# Side-chain requirements for a minibinder against NrdR

NrdR is a bacterial transcriptional repressor that regulates ribonucleotide reductase genes. The target sequence used here came from Actinomycetota and may represent only part of the protein. The site examined was formed by several helices and their neighbouring strands and loops, and it presented both nonpolar and charged side chains.

Target sequence: MRCPFCHNPDSRVIDSREADEGATTRRRRSCPACGRRFTTVEEAVLAVVKRSGVSEPFNRSKVVAGVRRACQGRPVDEDQLQKLAQQVEDAIRATGAAEVPSNEVGLAILRPLRELDEVAYLRFASVYRAFTSLEDFEKEITELRARHVAAGTPPLPGMQDPPARRRGGGRGQAASGGSAAAT

Starting binder, 64 residues: MSYDFYFDDDEDEFQKLFLEALRKIAAESYKNSKKFYAFVYLLRKAPGMTLDEAYELARKLLKQ

The two are predicted to dock like this:
């Protein structure tokens, strides 16, 4: 790697450390020409491309933020959003592409979100797939309800968490951190 | 302009588009399905409620 100080084309690695649970490698380098030391960071390339062609590195926090908007008022906590964003990243990286359109990031959200909260899924899908008719909604709802029957999930009413603030759909607790999971 | 959830950081834009979708659907469905309009409205308003619970509540509210 070229020295950032004297532009010597070579520098040697004198130390390497993993960071971010092995996602990045930090290297300490020394320039044989000027003797200066500097640090570099290596990581797997993944970029998200806007429709205009502008791009940036993939950022899980943007996936979390985008999904959080569909989850307003839903019993979904930050830990669940972080796990969903990790699932989305894993799915995108499995394609082997170095660049992905933002639209495909959105498509990768649909399945994990459907499994997390079906109401949030419908909100997200309605905006993202630009539903234009009642028929679009009815099709999605029919498919979601059919999955409950196929999976052996007990049908309503009263077979699932109540409409209060429980994990996974509703519960009934007050106030503090535990009650955040109550809705 | 198309919504880009990844690059757009405007939380209000998502909610605005969702409301616009609901209004368009309600206008189209006025004569056909009061039950389904009530259900879609409940999806926006029913925190903590499962999909099945919201659907059945809307059905009951309009059965009268």
């Amino acid at each position: 790697m070229r020295c950032p100080f004297c532009h010597n084309p070579d520098s040697r690695v004198i130390d390497s450390r993993e960071a971010d649970e092995g996602a990045t490698t930090r290297r300490r380098r020394s320039c044989p020409a000027c003797g200066r030391r500097f640090t570099t960071v290596e990581e797997a390339v993944l970029a998200v491309v806007k429709r205009s062609g502008v791009s940036e590195p993939f950022n899980r926090s943007k996936v979390v933020a985008g999904v959080r908007r569909a989850c307003q008022g839903r019993p979904v906590d930050e830990d669940q959003l972080q796990k969903l964003a990790q699932q989305v990243e894993d799915a995108i990286r499995a394609t082997g592409a170095a660049e992905v359109p933002s639209n495909e990031v959105g498509l990768a959200i649909l399945r994990p979100l459907r499994e997390l909260d079906e109401v949030a899924y419908l909100r997200f899908a309605s905006v993202y797939r630009a539903f234009t008719s009642l028929e679009d909604f009815e099709k999605e709802i029919t498919e979601l309800r059919a999955r409950h029957v196929a999976a052996g999930t007990p049908p309503l009413p009263g077979m699932q968490d109540p409409p209060a603030r429980r994990r996974g759909g509703g519960r009934g607790q007050a106030a503090s951190g535990g009650s955040a999971a109550a809705t | 302009m198309s919504y880009d959830f990844y690059f757009d950081d405007d939380e209000d834009e998502f909610q605005k588009l969702f409301l616009e979708a609901l209004r368009k659907i309600a206008a189209e469905s006025y004569k056909n399905s009061k039950k389904f309009y009530a259900f879609v409205y409940l999806l926006r308003k029913a925190p903590g409620m499962t999909l099945d619970e919201a659907y059945e509540l809307a059905r009951k509210l309009l059965k009268q």

All structures and effects described here were computed from predicted complexes and their interfaces, and none was measured. Each mutant was made from, and compared with, the best design up to that point, called the template.

## The binder's first helix and preceding loop

The mutation Gln15Asp lay in the binder's first helix. No contacts could be assigned to Gln15, because the starting design could not be placed reliably on NrdR. Predicted binding after Gln15Asp was about the same. The shorter, acidic side chain left the placement just as uncertain, and the starting design remained the template.

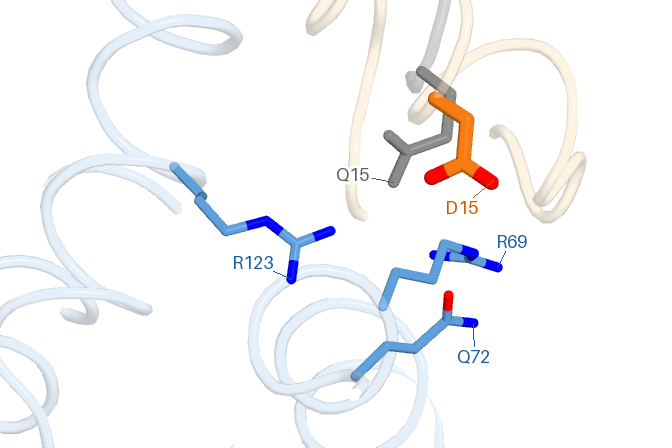
Gln15Asp with target Arg69, Gln72 and Arg123, with the old side chain in gray, the new one in orange and target residues in blue. Each close-up shows one of several predicted models, with close polar atoms joined by dashes; the text follows the consensus of the predictions, so the two can differ.

Asp9Glu lengthened an acidic side chain in the preceding loop, where the original contacts were likewise unknown. This mutation improved predicted binding and was carried forward. The complex now had a defined arrangement, yet Glu9 made no consistent contact with NrdR, so its own contacts did not explain the gain.

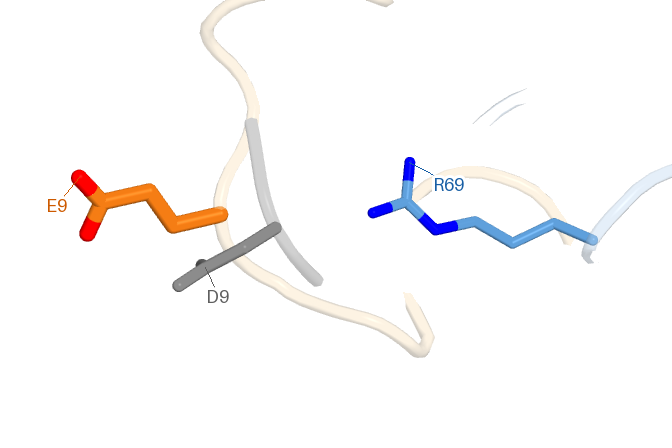
Asp9Glu with target Arg69.

## The binder's second and third helices and their connection

Glu53Tyr replaced an acidic residue of the third helix that had no regular partner on the target. In models of the complex, the mutant bound far less favorably than the template. It could no longer be positioned with confidence and was discarded. Glutamate may have supported the binder's own helical structure, but the contacts offered no explanation.

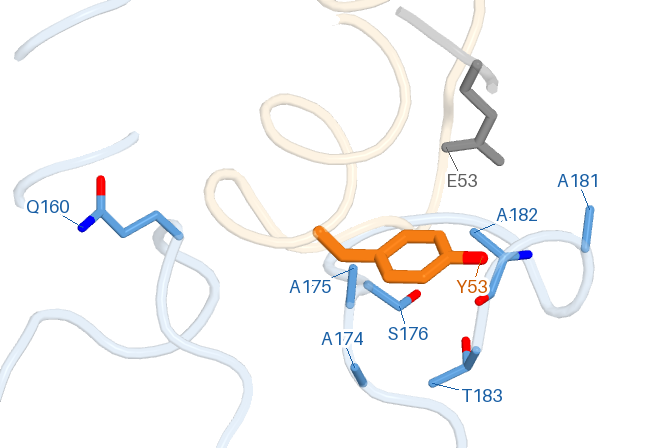
Glu53Tyr laid onto the earlier design's pose, with target Gln160, Ala174 to Ser176 and Ala181 to Thr183.

Gly48Tyr altered the loop after the second helix, where glycine only grazed target Val119. Predicted affinity was severely compromised. Again no reliable arrangement emerged, and Gly48 was retained. Glycine permits backbone angles that are difficult for other residues, so tyrosine may have distorted the turn or simply lacked room.

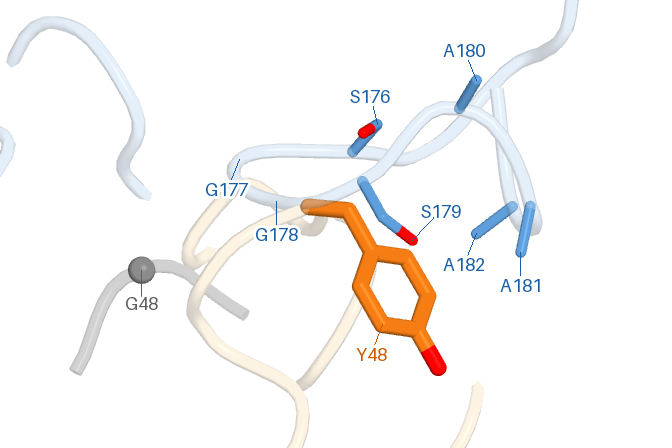
Gly48Tyr laid onto the earlier design's pose, with target residues Ser176 to Ala182.

Pro47Phe changed the adjacent residue at the end of the second helix, whose backbone formed a hydrogen bond with target Arg123. Modelled binding by this mutant surpassed that of the template, which it replaced. In place of the hydrogen bond, Phe47 lay against target Arg123 and Phe137. Elsewhere, binder Asp8 came to rest on target Arg69, while binder Phe39 left target Leu134. The ring probably helped by covering nonpolar surface on the arginine and phenylalanine.

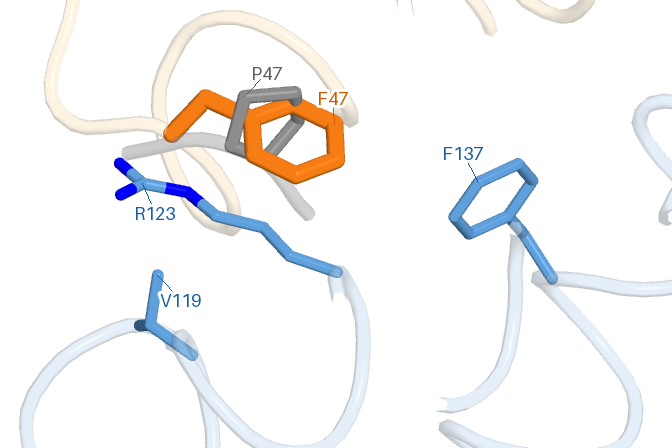
Pro47Phe with target Val119, Arg123 and Phe137.

Phe47Tyr added a hydroxyl to the ring that touched target Arg123 and Phe137. The predicted grip on NrdR loosened, and Phe47 was kept. Tyr47 held both partners and also reached target Leu122. However, binder Asp8 lost its packing and salt bridge with target Arg69, and binder Phe39 took over from binder Leu42 at target Leu134. The hydroxyl may have been poorly accommodated in these largely nonpolar surroundings, despite the extra contact.

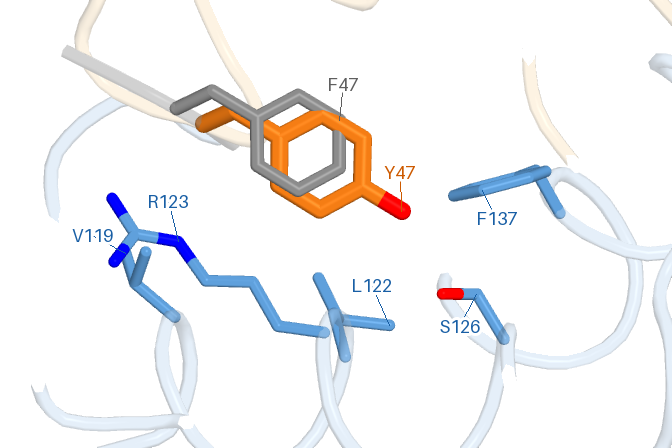
Phe47Tyr with target Val119, Leu122, Arg123, Ser126 and Phe137.

## The binder's amino-terminal loop and helical face

Tyr6Leu removed a ring in the amino-terminal loop that nestled among target Val48, Glu56, Lys62 and Val63, along with a hydrogen bond to the backbone of target Asn59. Computed binding after the mutation was weaker, so Tyr6 stayed. Leu6 met target Gly66 and Ile109 instead, and the surrounding contacts shifted, with binder Phe7 leaving target Lys50 and binder Asp4 moving onto it. Tyrosine probably anchored this loop through a combination of reach, flat surface and hydrogen bonding that leucine could not supply.

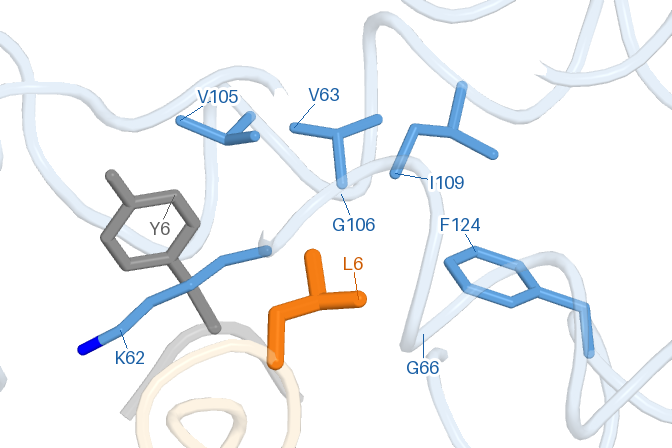
Tyr6Leu with target Lys62, Val63, Gly66, Val105, Gly106, Ile109 and Phe124.

Ser2Lys + Phe5Pro + Ile25Val + Leu42Val changed the loop and the first two helices together. In the template, Ser2 hydrogen-bonded to target Arg51, and Phe5 rested on target Ile109 and Phe124. Ile25 and Leu42 both touched target Leu134 and Phe137, with Ile25 also reaching target Ser133. The combination improved predicted binding and became the template.

Lys2 had no lasting contact, whereas Pro5 kept the partners of phenylalanine and added target Tyr128. Val25 preserved the contacts of isoleucine, and Val42 retained only target Phe137. Binder Tyr6 also gained packing against target Asn59 and Val105. Proline may have stiffened the loop in a shape that seated Tyr6 well, but no single mutation could be credited.

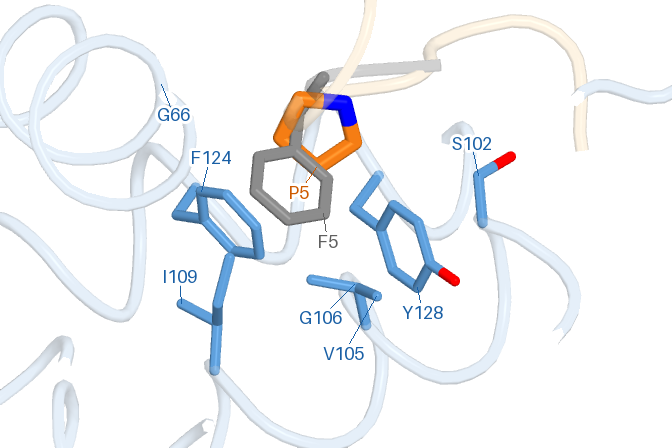
Phe5Pro with target Gly66, Ser102, Val105, Gly106, Ile109, Phe124 and Tyr128.

Glu28Tyr replaced a first-helix residue that lay against target Ser133 and Leu134 and hydrogen-bonded to the backbone of the latter. In the modelled complex, the mutant bound less favorably than the template and was set aside. Tyr28 merely brushed target Leu134. New contacts elsewhere, including a salt bridge from binder Glu11 to target Arg69, did not compensate. The likely cost was the lost hydrogen bond, since a carboxylate is a good partner for an exposed backbone amide.

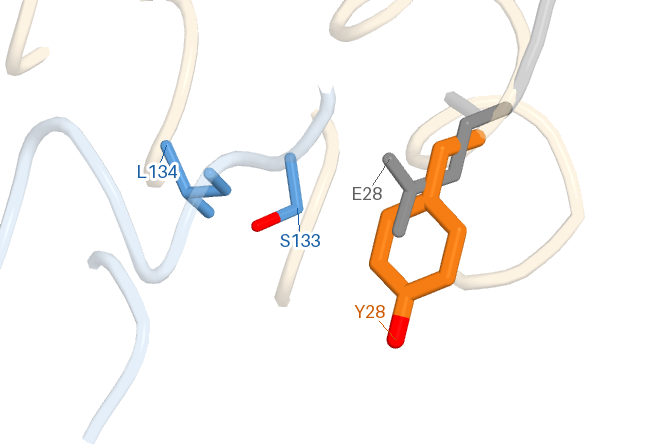
Glu28Tyr with target Ser133 and Leu134.

Ala38Arg introduced a long, basic side chain into the second helix, where alanine touched target Leu134. Predicted affinity was improved, and the mutation was adopted. Arg38 still lay against that leucine and formed salt bridges with target Glu135 and Glu138. Binder Leu22, Phe39 and Val42 gained contacts with target Phe137, Leu134 and Ile141, respectively, although binder Lys24 eased away from target Thr132. Arginine probably suited this patch because its hydrocarbon stem could cover the leucine while its charged tip reached the acids.

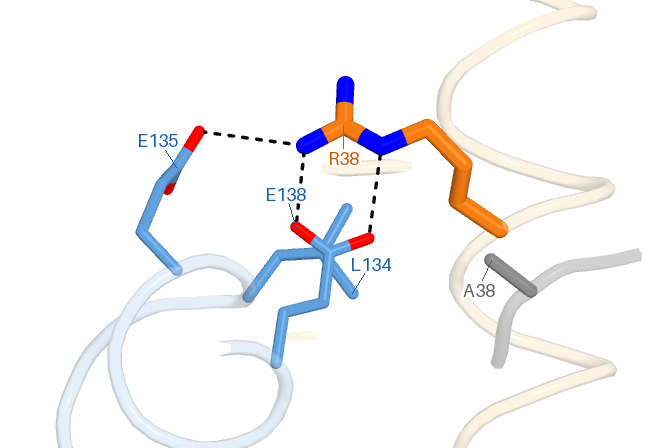
Ala38Arg with target Leu134, Glu135 and Glu138.

## The binder's aromatic surfaces

Phe14Leu + Phe18Glu + Lys24Ile + Ala46Gly combined three mutations in the first helix with one in the second. Both phenylalanines covered target Arg123 and Val127, and Phe14 also met target Arg69, Ala70 and Phe124. Lys24 made glancing contact with target Thr132, as did Ala46 with target Val119, Leu122 and Arg123. Computed binding by this mutant trailed far behind that of the template, and none of its mutations was kept.

Leu14 no longer reached target Phe124, and Glu18 gained a salt bridge with target Arg123 but lost target Val127. Ile24 settled against target Thr132, while Gly46 remained marginal. Loss of aromatic packing was a plausible cause, as was destabilization of the helix by glycine, but these effects could not be separated.

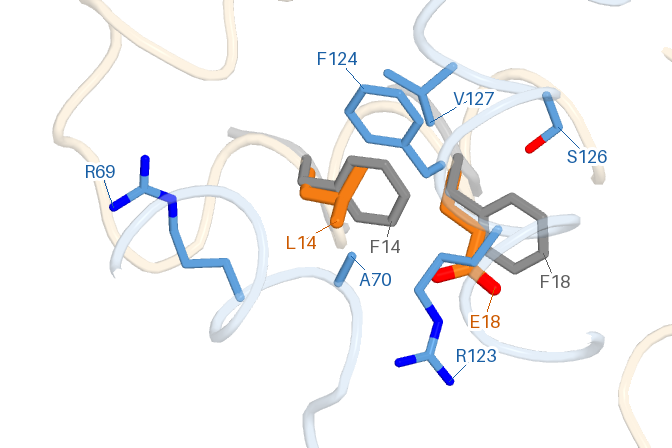
Phe14Leu + Phe18Glu with target Arg69, Ala70, Arg123, Phe124, Ser126 and Val127.

Phe7Ile substituted a branched side chain for a loop ring that spanned target Val48, Lys50, Glu56 and Ser102. The modelled grip on the target loosened, so Phe7 remained. Ile7 touched only target Lys50 and Arg51, and the distant binder Tyr41 lost its hydrogen bond and packing with target Arg145. A broad ring seemed to fit across the target's strands better than the shorter isoleucine.

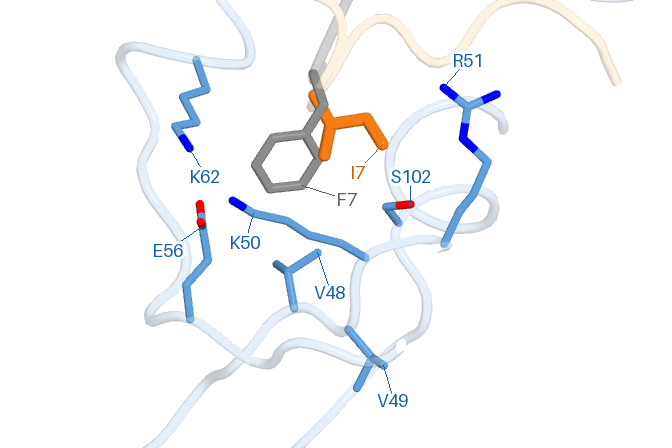
Phe7Ile with target Val48 to Arg51, Glu56, Lys62 and Ser102.

## Polar contacts and the interface margins

Asp8Glu extended a loop residue that was by then only in light contact with target Arg69. Predicted binding after the mutation was essentially unchanged, and the template stood. The backbone of Glu8 hydrogen-bonded to that arginine and binder Glu11 formed a salt bridge with it, while binder Tyr41 lost packing against target Arg145. These changes may have cancelled, or the new polar contacts may have offered little advantage over interactions with water.

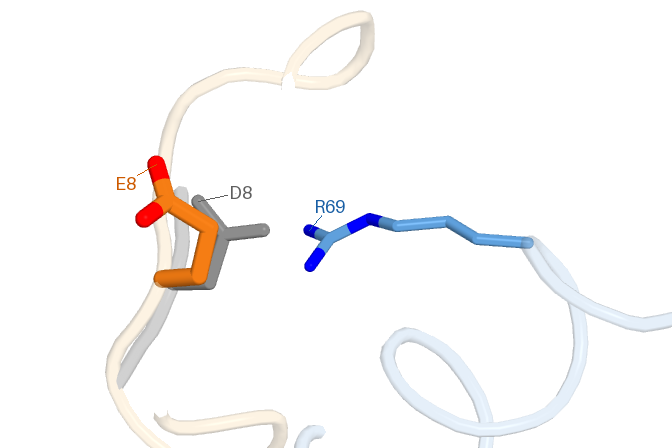
Asp8Glu with target Arg69.

Leu19Tyr enlarged a first-helix residue that had no persistent contact with NrdR. This mutation left expected binding much as it was and was not retained. Tyr19 found no regular partner either, which suggested that the position lay outside the contact surface.

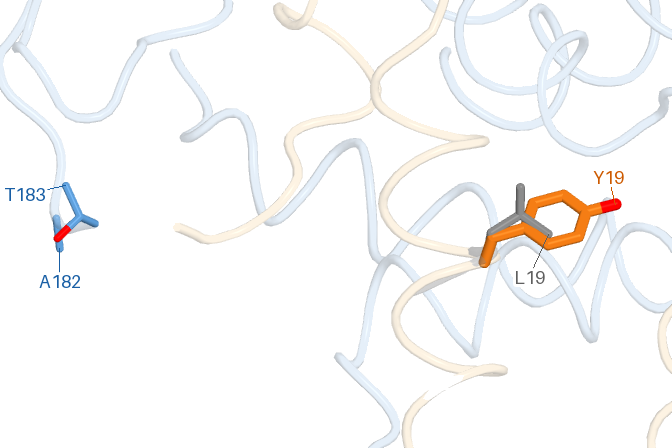
Leu19Tyr with target Ala182 and Thr183.

Arg44His replaced a second-helix residue that formed a salt bridge with target Asp161. In the predicted complex, the mutant bound about as favorably as the template, which was kept. His44 did not engage the target, and binder Tyr41 and Lys45 lost contacts with target Arg145 and Met159, respectively. Meanwhile, binder Lys35 paired with target Glu135, and binder Val25 reached target Thr132. Either these gains offset the losses or the original bridge to a target loop had contributed little.

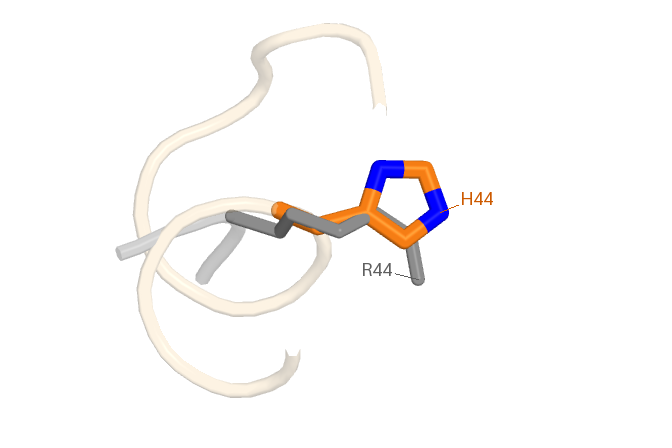
Arg44His with the old binder laid onto the new pose and no target residue close enough to be drawn.

Asp4Asn removed the charge from a loop residue that hydrogen-bonded to target Ser102. Predicted affinity was compromised, and Asp4 was retained. Asn4 kept the hydrogen bond and even added packing against the serine, but binder Tyr6 lost its hydrogen bond to target Glu56. Aspartate may therefore have helped to position the loop, and with it the nearby tyrosine.

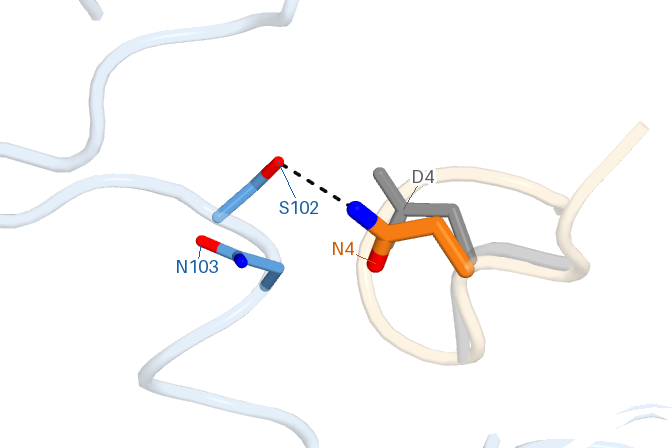
Asp4Asn with target Ser102 and Asn103.

## The assembled interface

The best design carried Ser2Lys + Phe5Pro + Asp9Glu + Ile25Val + Ala38Arg + Leu42Val + Pro47Phe. Its predicted binding was far better than that of the starting design, and its interface was modelled with confidence.

Final binder: MKYDPYFDEDEDEFQKLFLEALRKVAAESYKNSKKFYRFVYVLRKAFGMTLDEAYELARKLLKQ

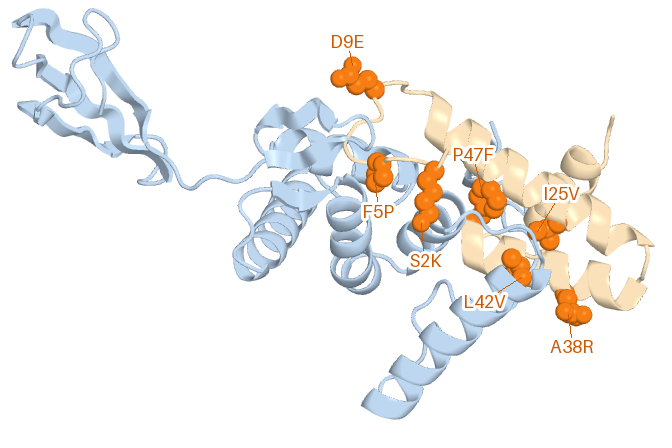
The whole final complex, with the target in pale blue, the binder in pale orange and the side chains that differ from the start as orange spheres.

Overall, the predictions favored a binder that engaged three parts of NrdR. At the strands and adjoining surface around target Val48, Glu56 and Ser102, they favored a hydrogen-bonding aromatic residue at binder position 6, a ring at position 7 and aspartate at position 4. Beside these, binder Pro5 fitted against target Ile109, Phe124 and Tyr128. Over target Arg123 and Val127, the favored design kept rings at binder positions 14 and 18, although these were tested only within a combined mutant.

Around target Leu134 and Phe137, the favored surface had nonpolar side chains at binder positions 22, 25, 39 and 42. It was bordered by a hydrogen-bond acceptor at position 28 and a long, basic residue at position 38 that reached target Glu135 and Glu138. Phenylalanine was preferred to proline or tyrosine at binder position 47, although its packing was not among the steady contacts of the final model.

The predictions argued against replacing binder Tyr6 or Phe7 with branched aliphatic residues, neutralizing binder Asp4, or placing tyrosine at binder positions 28, 48 or 53. The last two showed that a residue with little or no target contact was not necessarily free to vary. Nor was an added salt bridge sufficient to improve computed binding: the favored charge pairing at binder Arg38 came with nonpolar packing that was preserved and extended.